Designing a nanobody against a flagellar protein from an unclassified Paenibacillus

Target sequence: MSMLKVANCPKCGKVFQKNMRNLCQPCQQACDNQYEQCHAYLLRHRTASTEEVSEAVNVPAAVIHGLIKENKLPVSYFAGLTFPCESCGSPIRQHKLCACCKSRLDSDIRELKEREAKDRERGSGFHVREGTRR

Starting nanobody, numbered sequentially along the chain: QVQLVESGGGLVRTGGSLRLSCAASGSIFRSSLIKWYRQAPGLQREWIATIGIGGHTRYASSVEGRFTGSRENEETVYLYLNNLEPEDTAVYYCEVYDLRRYESYWGQGTQVTVSS

Predicted starting complex, target first:
Amino acid sequence: MSMLKVANCPKCGKVFQKNMRNLCQPCQQACDNQYEQCHAYLLRHRTASTEEVSEAVNVPAAVIHGLIKENKLPVSYFAGLTFPCESCGSPIRQHKLCACCKSRLDSDIRELKEREAKDRERGSGFHVREGTRR
Amino acid sequence: QVQLVESGGGLVRTGGSLRLSCAASGSIFRSSLIKWYRQAPGLQREWIATIGIGGHTRYASSVEGRFTGSRENEETVYLYLNNLEPEDTAVYYCEVYDLRRYESYWGQGTQVTVSS
Repeated sequence: MSMLKVANCPKCGKVFQKNMRNLCQPCQQACDNQYEQCHAYLLRHRTASTEEVSEAVNVPAAVIHGLIKENKLPVSYFAGLTFPCESCGSPIRQHKLCACCKSRLDSDIRELKEREAKDRERGSGFHVREGTRR
Repeated sequence: QVQLVESGGGLVRTGGSLRLSCAASGSIFRSSLIKWYRQAPGLQREWIATIGIGGHTRYASSVEGRFTGSRENEETVYLYLNNLEPEDTAVYYCEVYDLRRYESYWGQGTQVTVSS
């Protein structure tokens, strides 16, 4: 006998029986409706910006950004769509970070690797490995 | 399992100061970027600061000169909030982005309220 699993809906907070989409039924329907409105508008207005779509169909820009990230509104097909850089919020059309934030990230990764290399040069000294004990 | 705890929020008057902290178990901060965000009611979450691996700091223009981030040790990072204004009222979050695992960890946030 399996236990009924419940959770709080991440969109509205109401208790619901867990399902594969992890949303209560009303929130699922609302999300599907928002997608359909944005998509229908974009089919008629192929070059509309994210802001134009948001205003025209009364759907928050954050919802449209999510649809772009899920590839439900592909930027390759809808030339006016942008979404925010994950680090600084600048509008981008590809990847997760703008060029500036990507450069900064690459620099931080280099610094970490350099520090770890220096630690290996010094860190070969005194230590007892488990396999060397009697 | 990584647990992040933000703390140090509270109620303060205009012009006041607070120190927020982001604490985690283990040494995750050694291999991570530390980022601070805030979210005011009804607004989108805003990035405000990044503390890089080498300790270099970057700030959003809205807070530059007033906020200072620092790494205190392997378990704690601070964000010093100075010259606070009512517009700084928000929930403040730290994000720890682990460069070895390419994973983000978030705390639950700490409320900052600035009264006029």

Every structure and outcome here is a computed prediction, and none rests on a binding measurement.

1. We begin with G52L and Y97H. The binder's Gly52, in CDR2, grazes the target's Asp108, while Tyr97, in CDR3, rests against the target's Leu105. Predicted binding is weaker, so the starting design remains our reference. The variant has no reliable pose. Leucine may crowd the space glycine leaves, or histidine may be too polar for its neighbor.

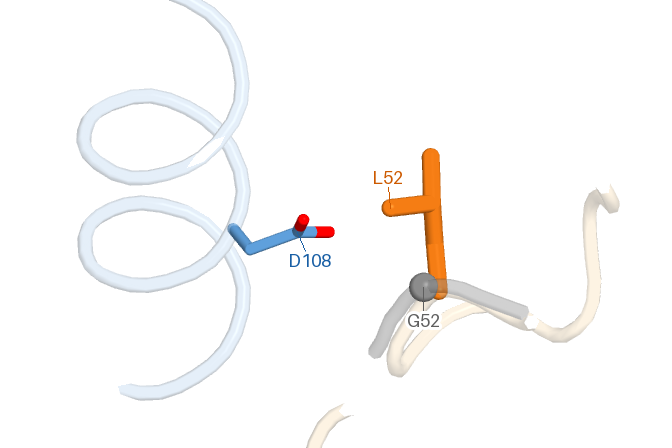
G52L overlaid on the reference pose near target Asp108, with the old side chain gray, the new one orange and target residues blue. The close-ups each come from a single predicted structure, whose polar contacts are dashed; a bond that most other predictions lack is treated as absent in the text.

2. Next come L33K and Y97N. The binder's Leu33, in CDR1, lies against target Asp108, and Tyr97 against target Leu105. The pair weakens predicted binding, and no dependable pose emerges. Lysine might in principle pair with the aspartate, but both edits trade hydrophobic surface for polar groups, which may be the cost.

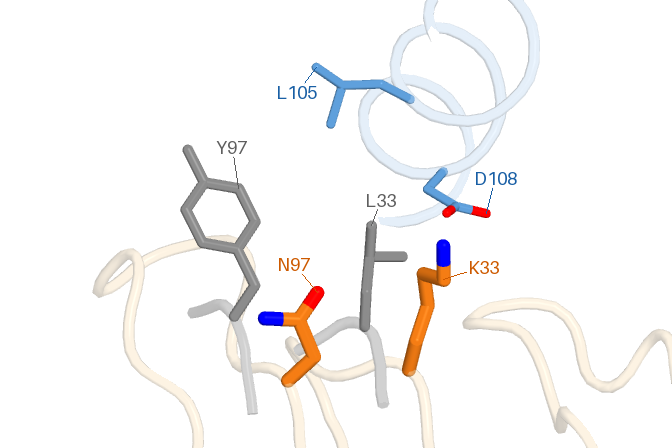
L33K and Y97N with target Leu105 and Asp108.

3. This round tries R30E alone. The binder's Arg30, in CDR1, forms a salt bridge with target Asp119 and, despite their like charges, touches target Arg115 and makes a backbone hydrogen bond with it. Predicted binding comes out weaker. The pose is uncertain, but reversing the charge plausibly turns attraction to Asp119 into repulsion.

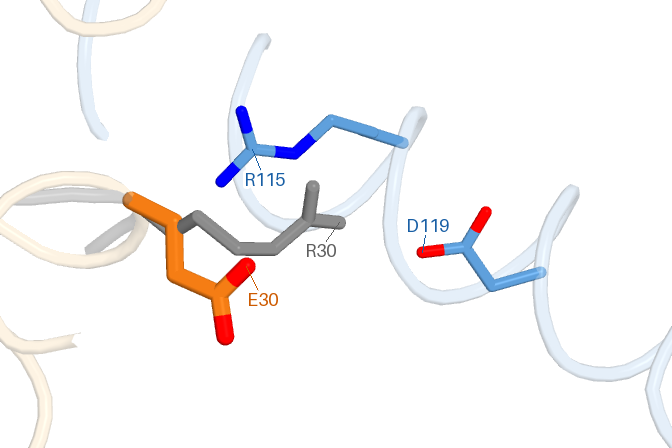
R30E overlaid on the reference pose, with target Arg115 and Asp119.

4. Now consider Y97T and L99I, both in CDR3. Tyr97 meets target Leu105, and Leu99 nestles against target Asp108, Ile109 and Leu112. The result is weaker predicted binding, with no settled pose. Both replacements branch close to the backbone and may cover this helical surface less well.

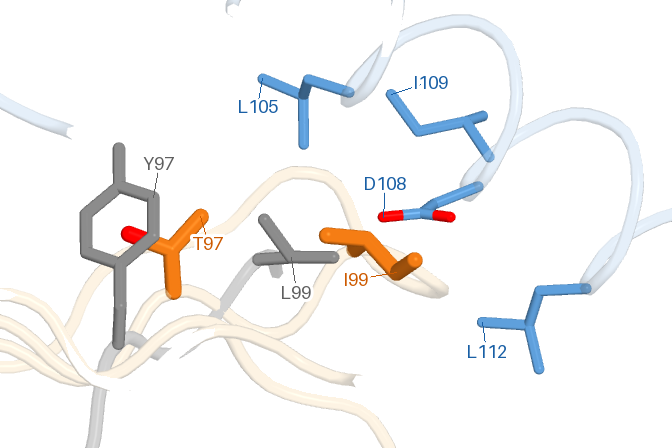
Y97T and L99I with target Leu105, Asp108, Ile109 and Leu112.

5. I53A and R58E both change CDR2. Ile53 leans on target Asp108, Glu111 and Leu112, with a backbone hydrogen bond to Asp108, while Arg58 touches the similarly charged target Arg104. Binding is predicted to be weaker. No trustworthy pose results. Lost isoleucine packing could outweigh any relief of repulsion, or glutamate may itself be unwelcome.

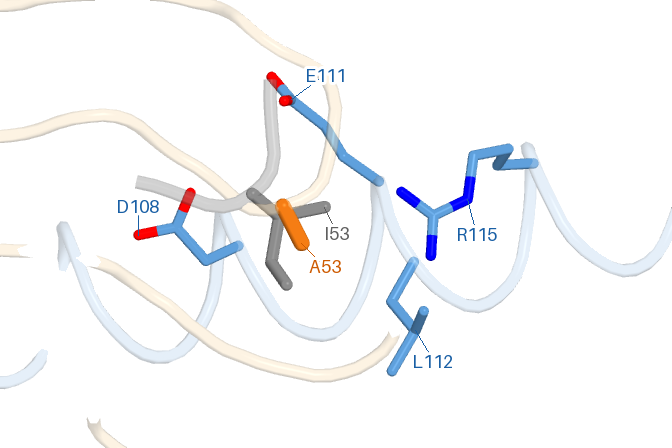
I53A with target Asp108, Glu111, Leu112 and Arg115.

6. We turn to F29L in CDR1 and Y102Q in CDR3, where neither original residue touches the target consistently. Predicted binding is stronger, and this design becomes the reference. The new residues make no lasting contact either, so the contacts cannot explain the gain or assign it to one edit.

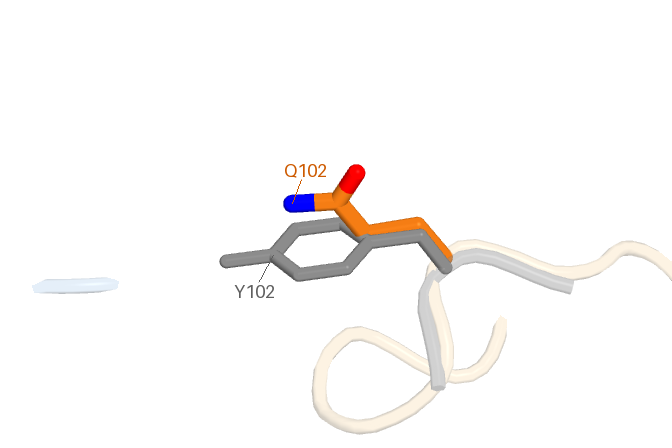
Y102Q, with no target residue close enough to be drawn.

7. The next edits are L33I and Y97F. Leu33 still sits against target Asp108, while Tyr97 has no persistent contact in this reference. Predicted binding is essentially unchanged, and we keep the reference. Ile33 takes over the Asp108 contact, and Phe97 stays unengaged. Preserving hydrophobic character seems tolerable, and the tyrosine hydroxyl looks dispensable here.

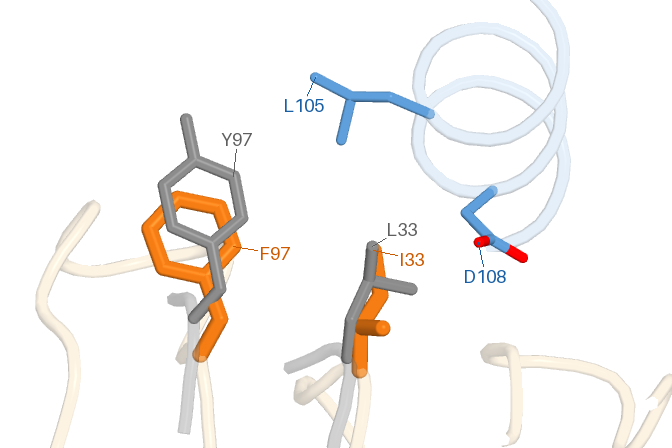
L33I and Y97F with target Leu105 and Asp108.

8. Here we pair G54Y in CDR2 with Y105F in CDR3. Gly54 makes a backbone hydrogen bond to target Glu111, and the binder's Tyr105 has no regular contact. Together they strengthen predicted binding, and both join the reference. Tyr54 only brushes target Asp108 and Glu111, and Phe105 stays clear, but the pose shifts. The binder's Arg30 leaves target Arg115, while framework Tyr37 hydrogen bonds to target Glu86 and framework Pro41 meets target Pro10. The gain may come from this repositioning, though neither edit can be credited alone.

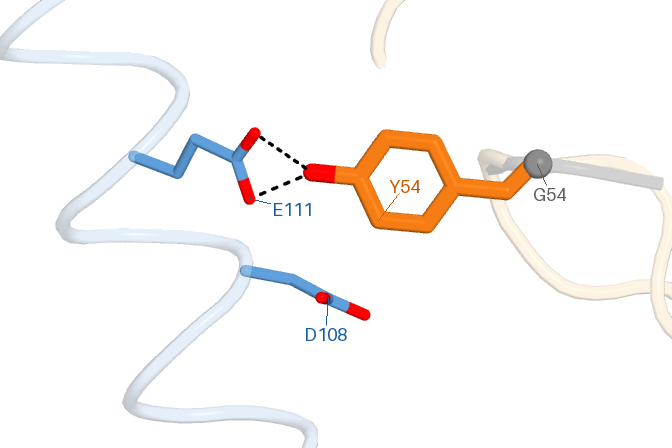
G54Y near target Asp108 and Glu111, with the old binder overlaid on the new pose.

9. We return to CDR1 with L33M. In the shifted pose, Leu33 makes only glancing contact with target Leu105. Stronger binding is predicted, and methionine is carried into the reference. Met33 touches Leu105 just as lightly. Its flexible, unbranched chain may fit more comfortably, but the contacts offer no clear explanation.

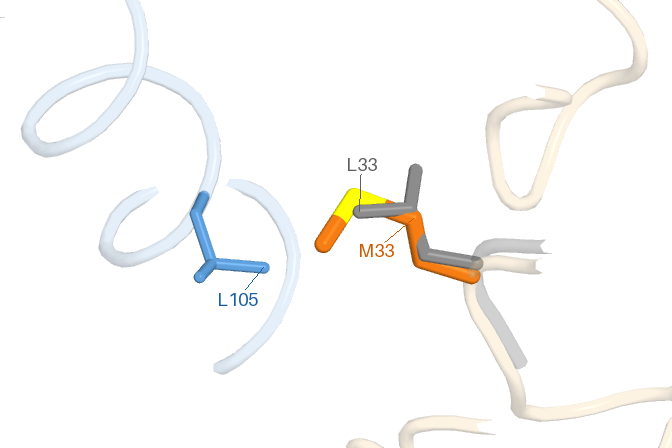
L33M with target Leu105.

10. Back in CDR2, we try I53V and Y54T. In the current reference, Ile53 rests on target Asp108 and Tyr54 hydrogen bonds to target Glu111. Predicted binding is far weaker, and the binder cannot be placed reliably. Both side chains shrink, so they may fall short of the target helix.

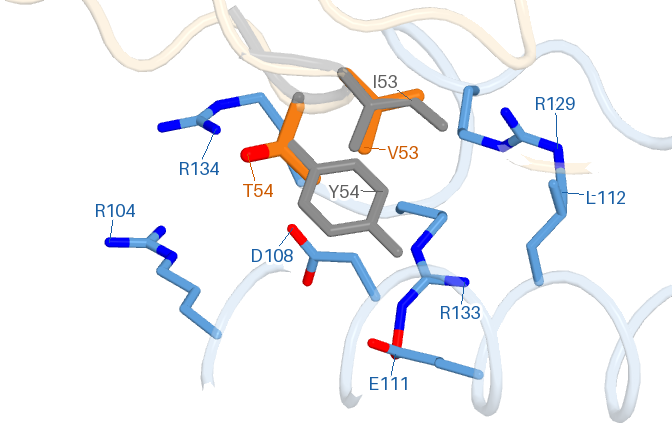
I53V and Y54T overlaid on the reference pose, with target residues including Asp108, Glu111 and Leu112.

11. This round combines R58I and Q102E. Arg58 now lies along the target loop at Ser87 and Cys88, and Gln102 touches target Ile109. The pair makes predicted binding much weaker, leaving no convincing pose. Isoleucine lacks arginine's reach, and both edits make the binder more negative, which probably suits this acidic site poorly.

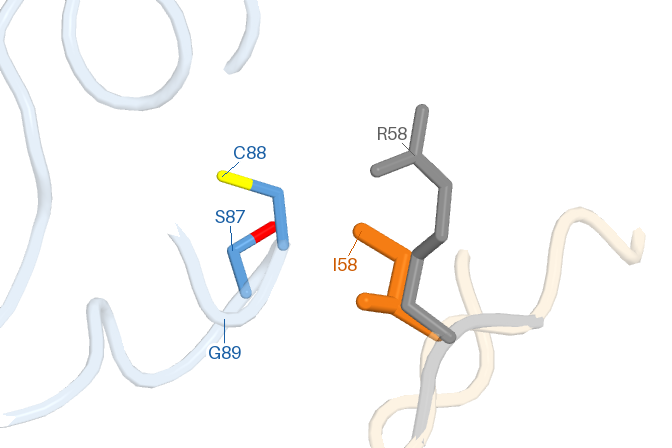
R58I overlaid on the reference pose, with target Ser87, Cys88 and Gly89.

12. Now we make the single edit S31G. Ser31, in CDR1, just skims target Leu112. Predicted binding becomes far weaker, and the pose is unresolved. So light a contact hardly explains so large a loss. Glycine may instead loosen the CDR1 loop.

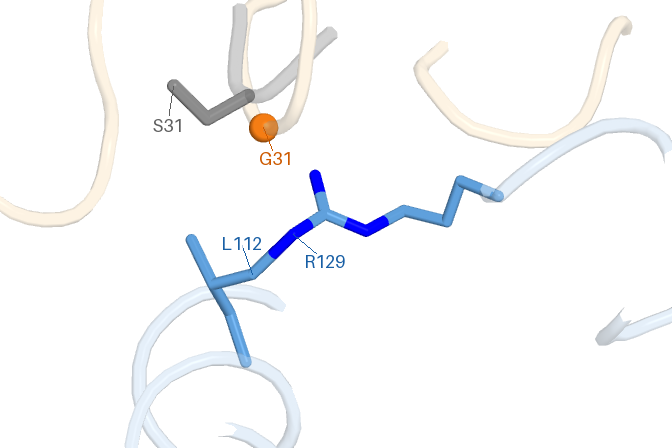
S31G overlaid on the reference pose, with target Leu112 and Arg129.

13. Y54N and H56R come next, both in CDR2. Tyr54 has its hydrogen bond to target Glu111, while His56 has no stable partner. Binding is predicted to be much weaker. Asn54 hydrogen bonds to target Glu111 and Arg115, and Arg56 forms a salt bridge with target Asp108, although near the positive target Arg104. However, the pose shifts, and the binder's Lys35 and Tyr37 lose their bonds to target Glu86. The new polar contacts apparently fail to repay that loss.

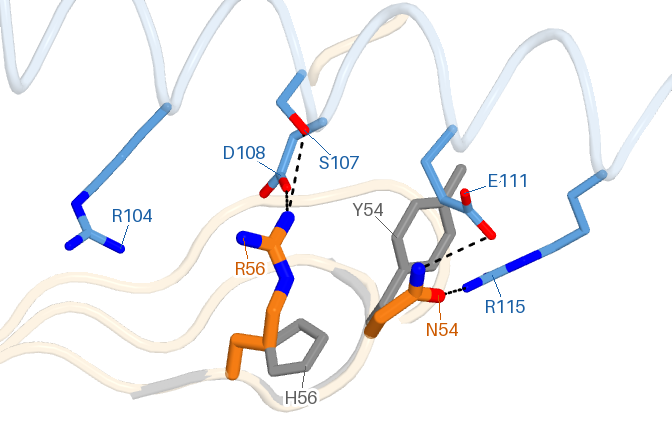
Y54N and H56R with target Arg104, Asp108, Glu111 and Arg115, with the old binder overlaid on the new pose.

14. We next take K35N. Lys35, in CDR1, lies against target Glu86 and forms a salt bridge with it. Much weaker predicted binding follows, without a credible pose. Asparagine is shorter and uncharged, and because this edit stands alone, it is our best evidence that the salt bridge matters.

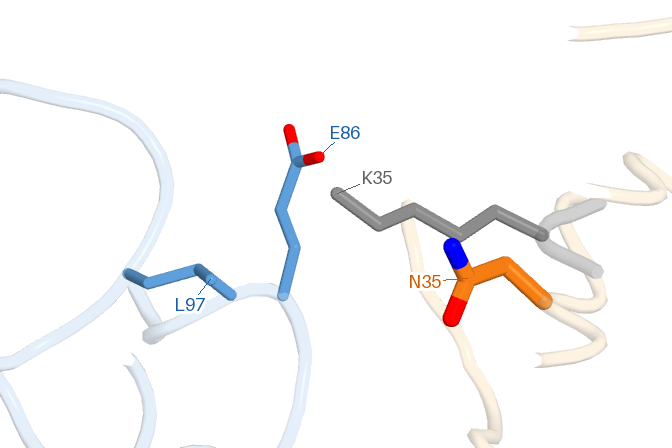
K35N with target Glu86 and Leu97.

15. In CDR3 we try L99Y and R100K. Leu99 contacts target Leu105, Asp108 and Ile109, and Arg100 forms a salt bridge with target Glu116. Predicted binding ends up far weaker. Lys100 keeps the bridge, Tyr99 adds target Leu112 to its contacts, and Gln102 gains a hydrogen bond to target Lys113. Yet Ile53 loses target Asp108, and Tyr54 loses its bond to target Glu111. The bulkier ring may lever CDR2 away, though lysine could share the blame.

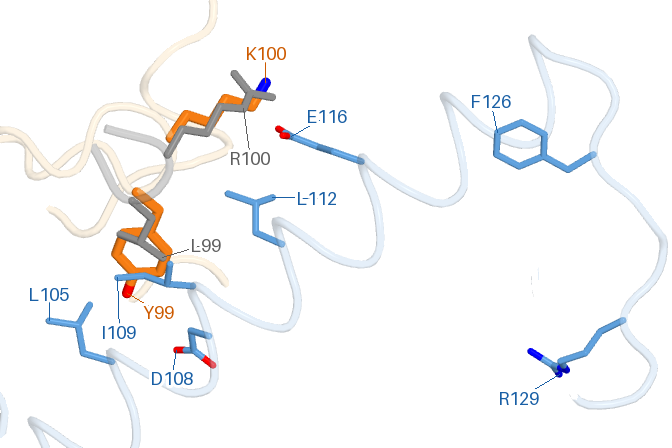
L99Y and R100K with target residues including Leu105, Asp108, Ile109, Leu112 and Glu116.

16. T50N and H56K take us to CDR2. Thr50 hydrogen bonds to the backbone of target Glu86 and touches target Ser87, while His56 makes no consistent contact. The prediction is for much weaker binding, with no well-defined pose. Asparagine may misplace the hydrogen bond, or a positive charge at binder position 56 may be unfavorable near target Arg104.

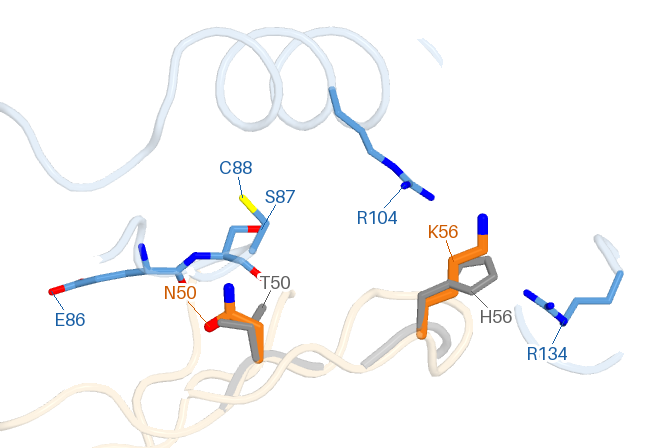
T50N and H56K overlaid on the reference pose, with target residues including Glu86, Ser87 and Arg104.

17. Consider K35H with Y97N. Lys35 pairs with target Glu86, and Tyr97 again rests on target Leu105 in this reference. These edits leave predicted binding far weaker and the pose in doubt. Histidine is shorter than lysine and mostly neutral, and asparagine offers little hydrophobic surface, so both contacts may suffer.

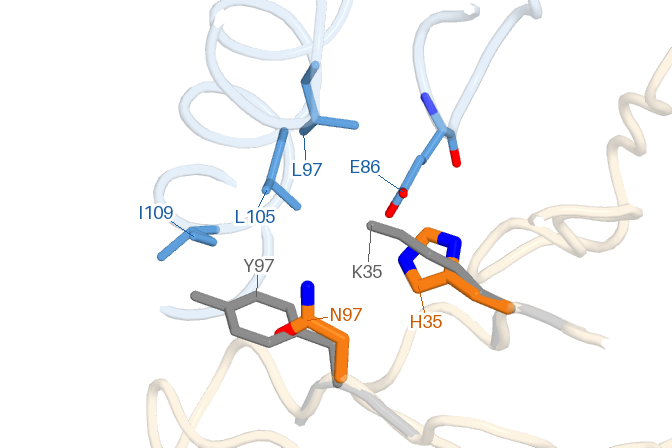
K35H and Y97N overlaid on the reference pose, with target Glu86, Leu97, Leu105 and Ile109.

18. We pair T50V with L99V. Thr50 engages the target's Glu86 backbone and Ser87, while Leu99 spans target Leu105, Asp108 and Ile109. Predicted binding is much weaker. Val50 keeps Ser87 but has no hydroxyl for the hydrogen bond, and Val99 reaches only Ile109. Tyr54 exchanges its bond to target Glu111 for packing on target Asp108 and Arg115, while Tyr97 and Gln102 lose their contacts. Both parts of the interface probably loosen.

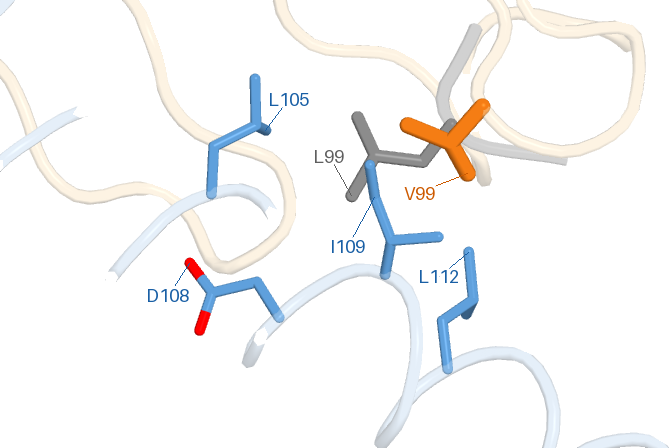
L99V with target Leu105, Asp108, Ile109 and Leu112.

The best design overall comes from round 9 and carries F29L, L33M, G54Y, Y102Q and Y105F. Its predicted binding is far stronger than that of the start, and its interface is modelled with confidence.

Final sequence: QVQLVESGGGLVRTGGSLRLSCAASGSILRSSMIKWYRQAPGLQREWIATIGIYGHTRYASSVEGRFTGSRENEETVYLYLNNLEPEDTAVYYCEVYDLRRQESFWGQGTQVTVSS

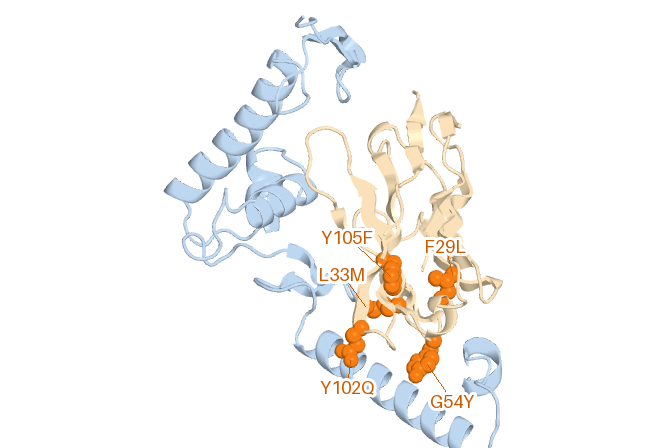
The whole final complex, with the target pale blue, the binder pale orange and side chains that differ from the start as orange spheres.

So what does this target want? The predictions favor holding two regions together. At the target loop from Glu86 to Cys88, they favor a long positive side chain at binder position 35, hydrogen bonding from Tyr37, Trp47 and Thr50, and packing from Arg58. Neighboring framework residues, never edited here, extend the interface to target Pro10, Lys11 and the helix from Ala62 to Glu70.

Along the target helix from Leu105 to Glu116, the predictions favor an aromatic ring at binder position 97, leucine at 99 and isoleucine at 53 for packing. Binder Tyr54 supplies a hydrogen bond to target Glu111, and Arg100 a salt bridge to target Glu116. At the binder's margin, Met33 and Ser31 are favored despite their light contacts.

The predictions discourage shortening the packing residues, making the binder more negative, and adding contacts at the expense of those to target Glu86 or Glu111. Since most edits come in pairs, the firmest single-residue lessons are to use methionine at binder position 33 and to keep Ser31 and Lys35.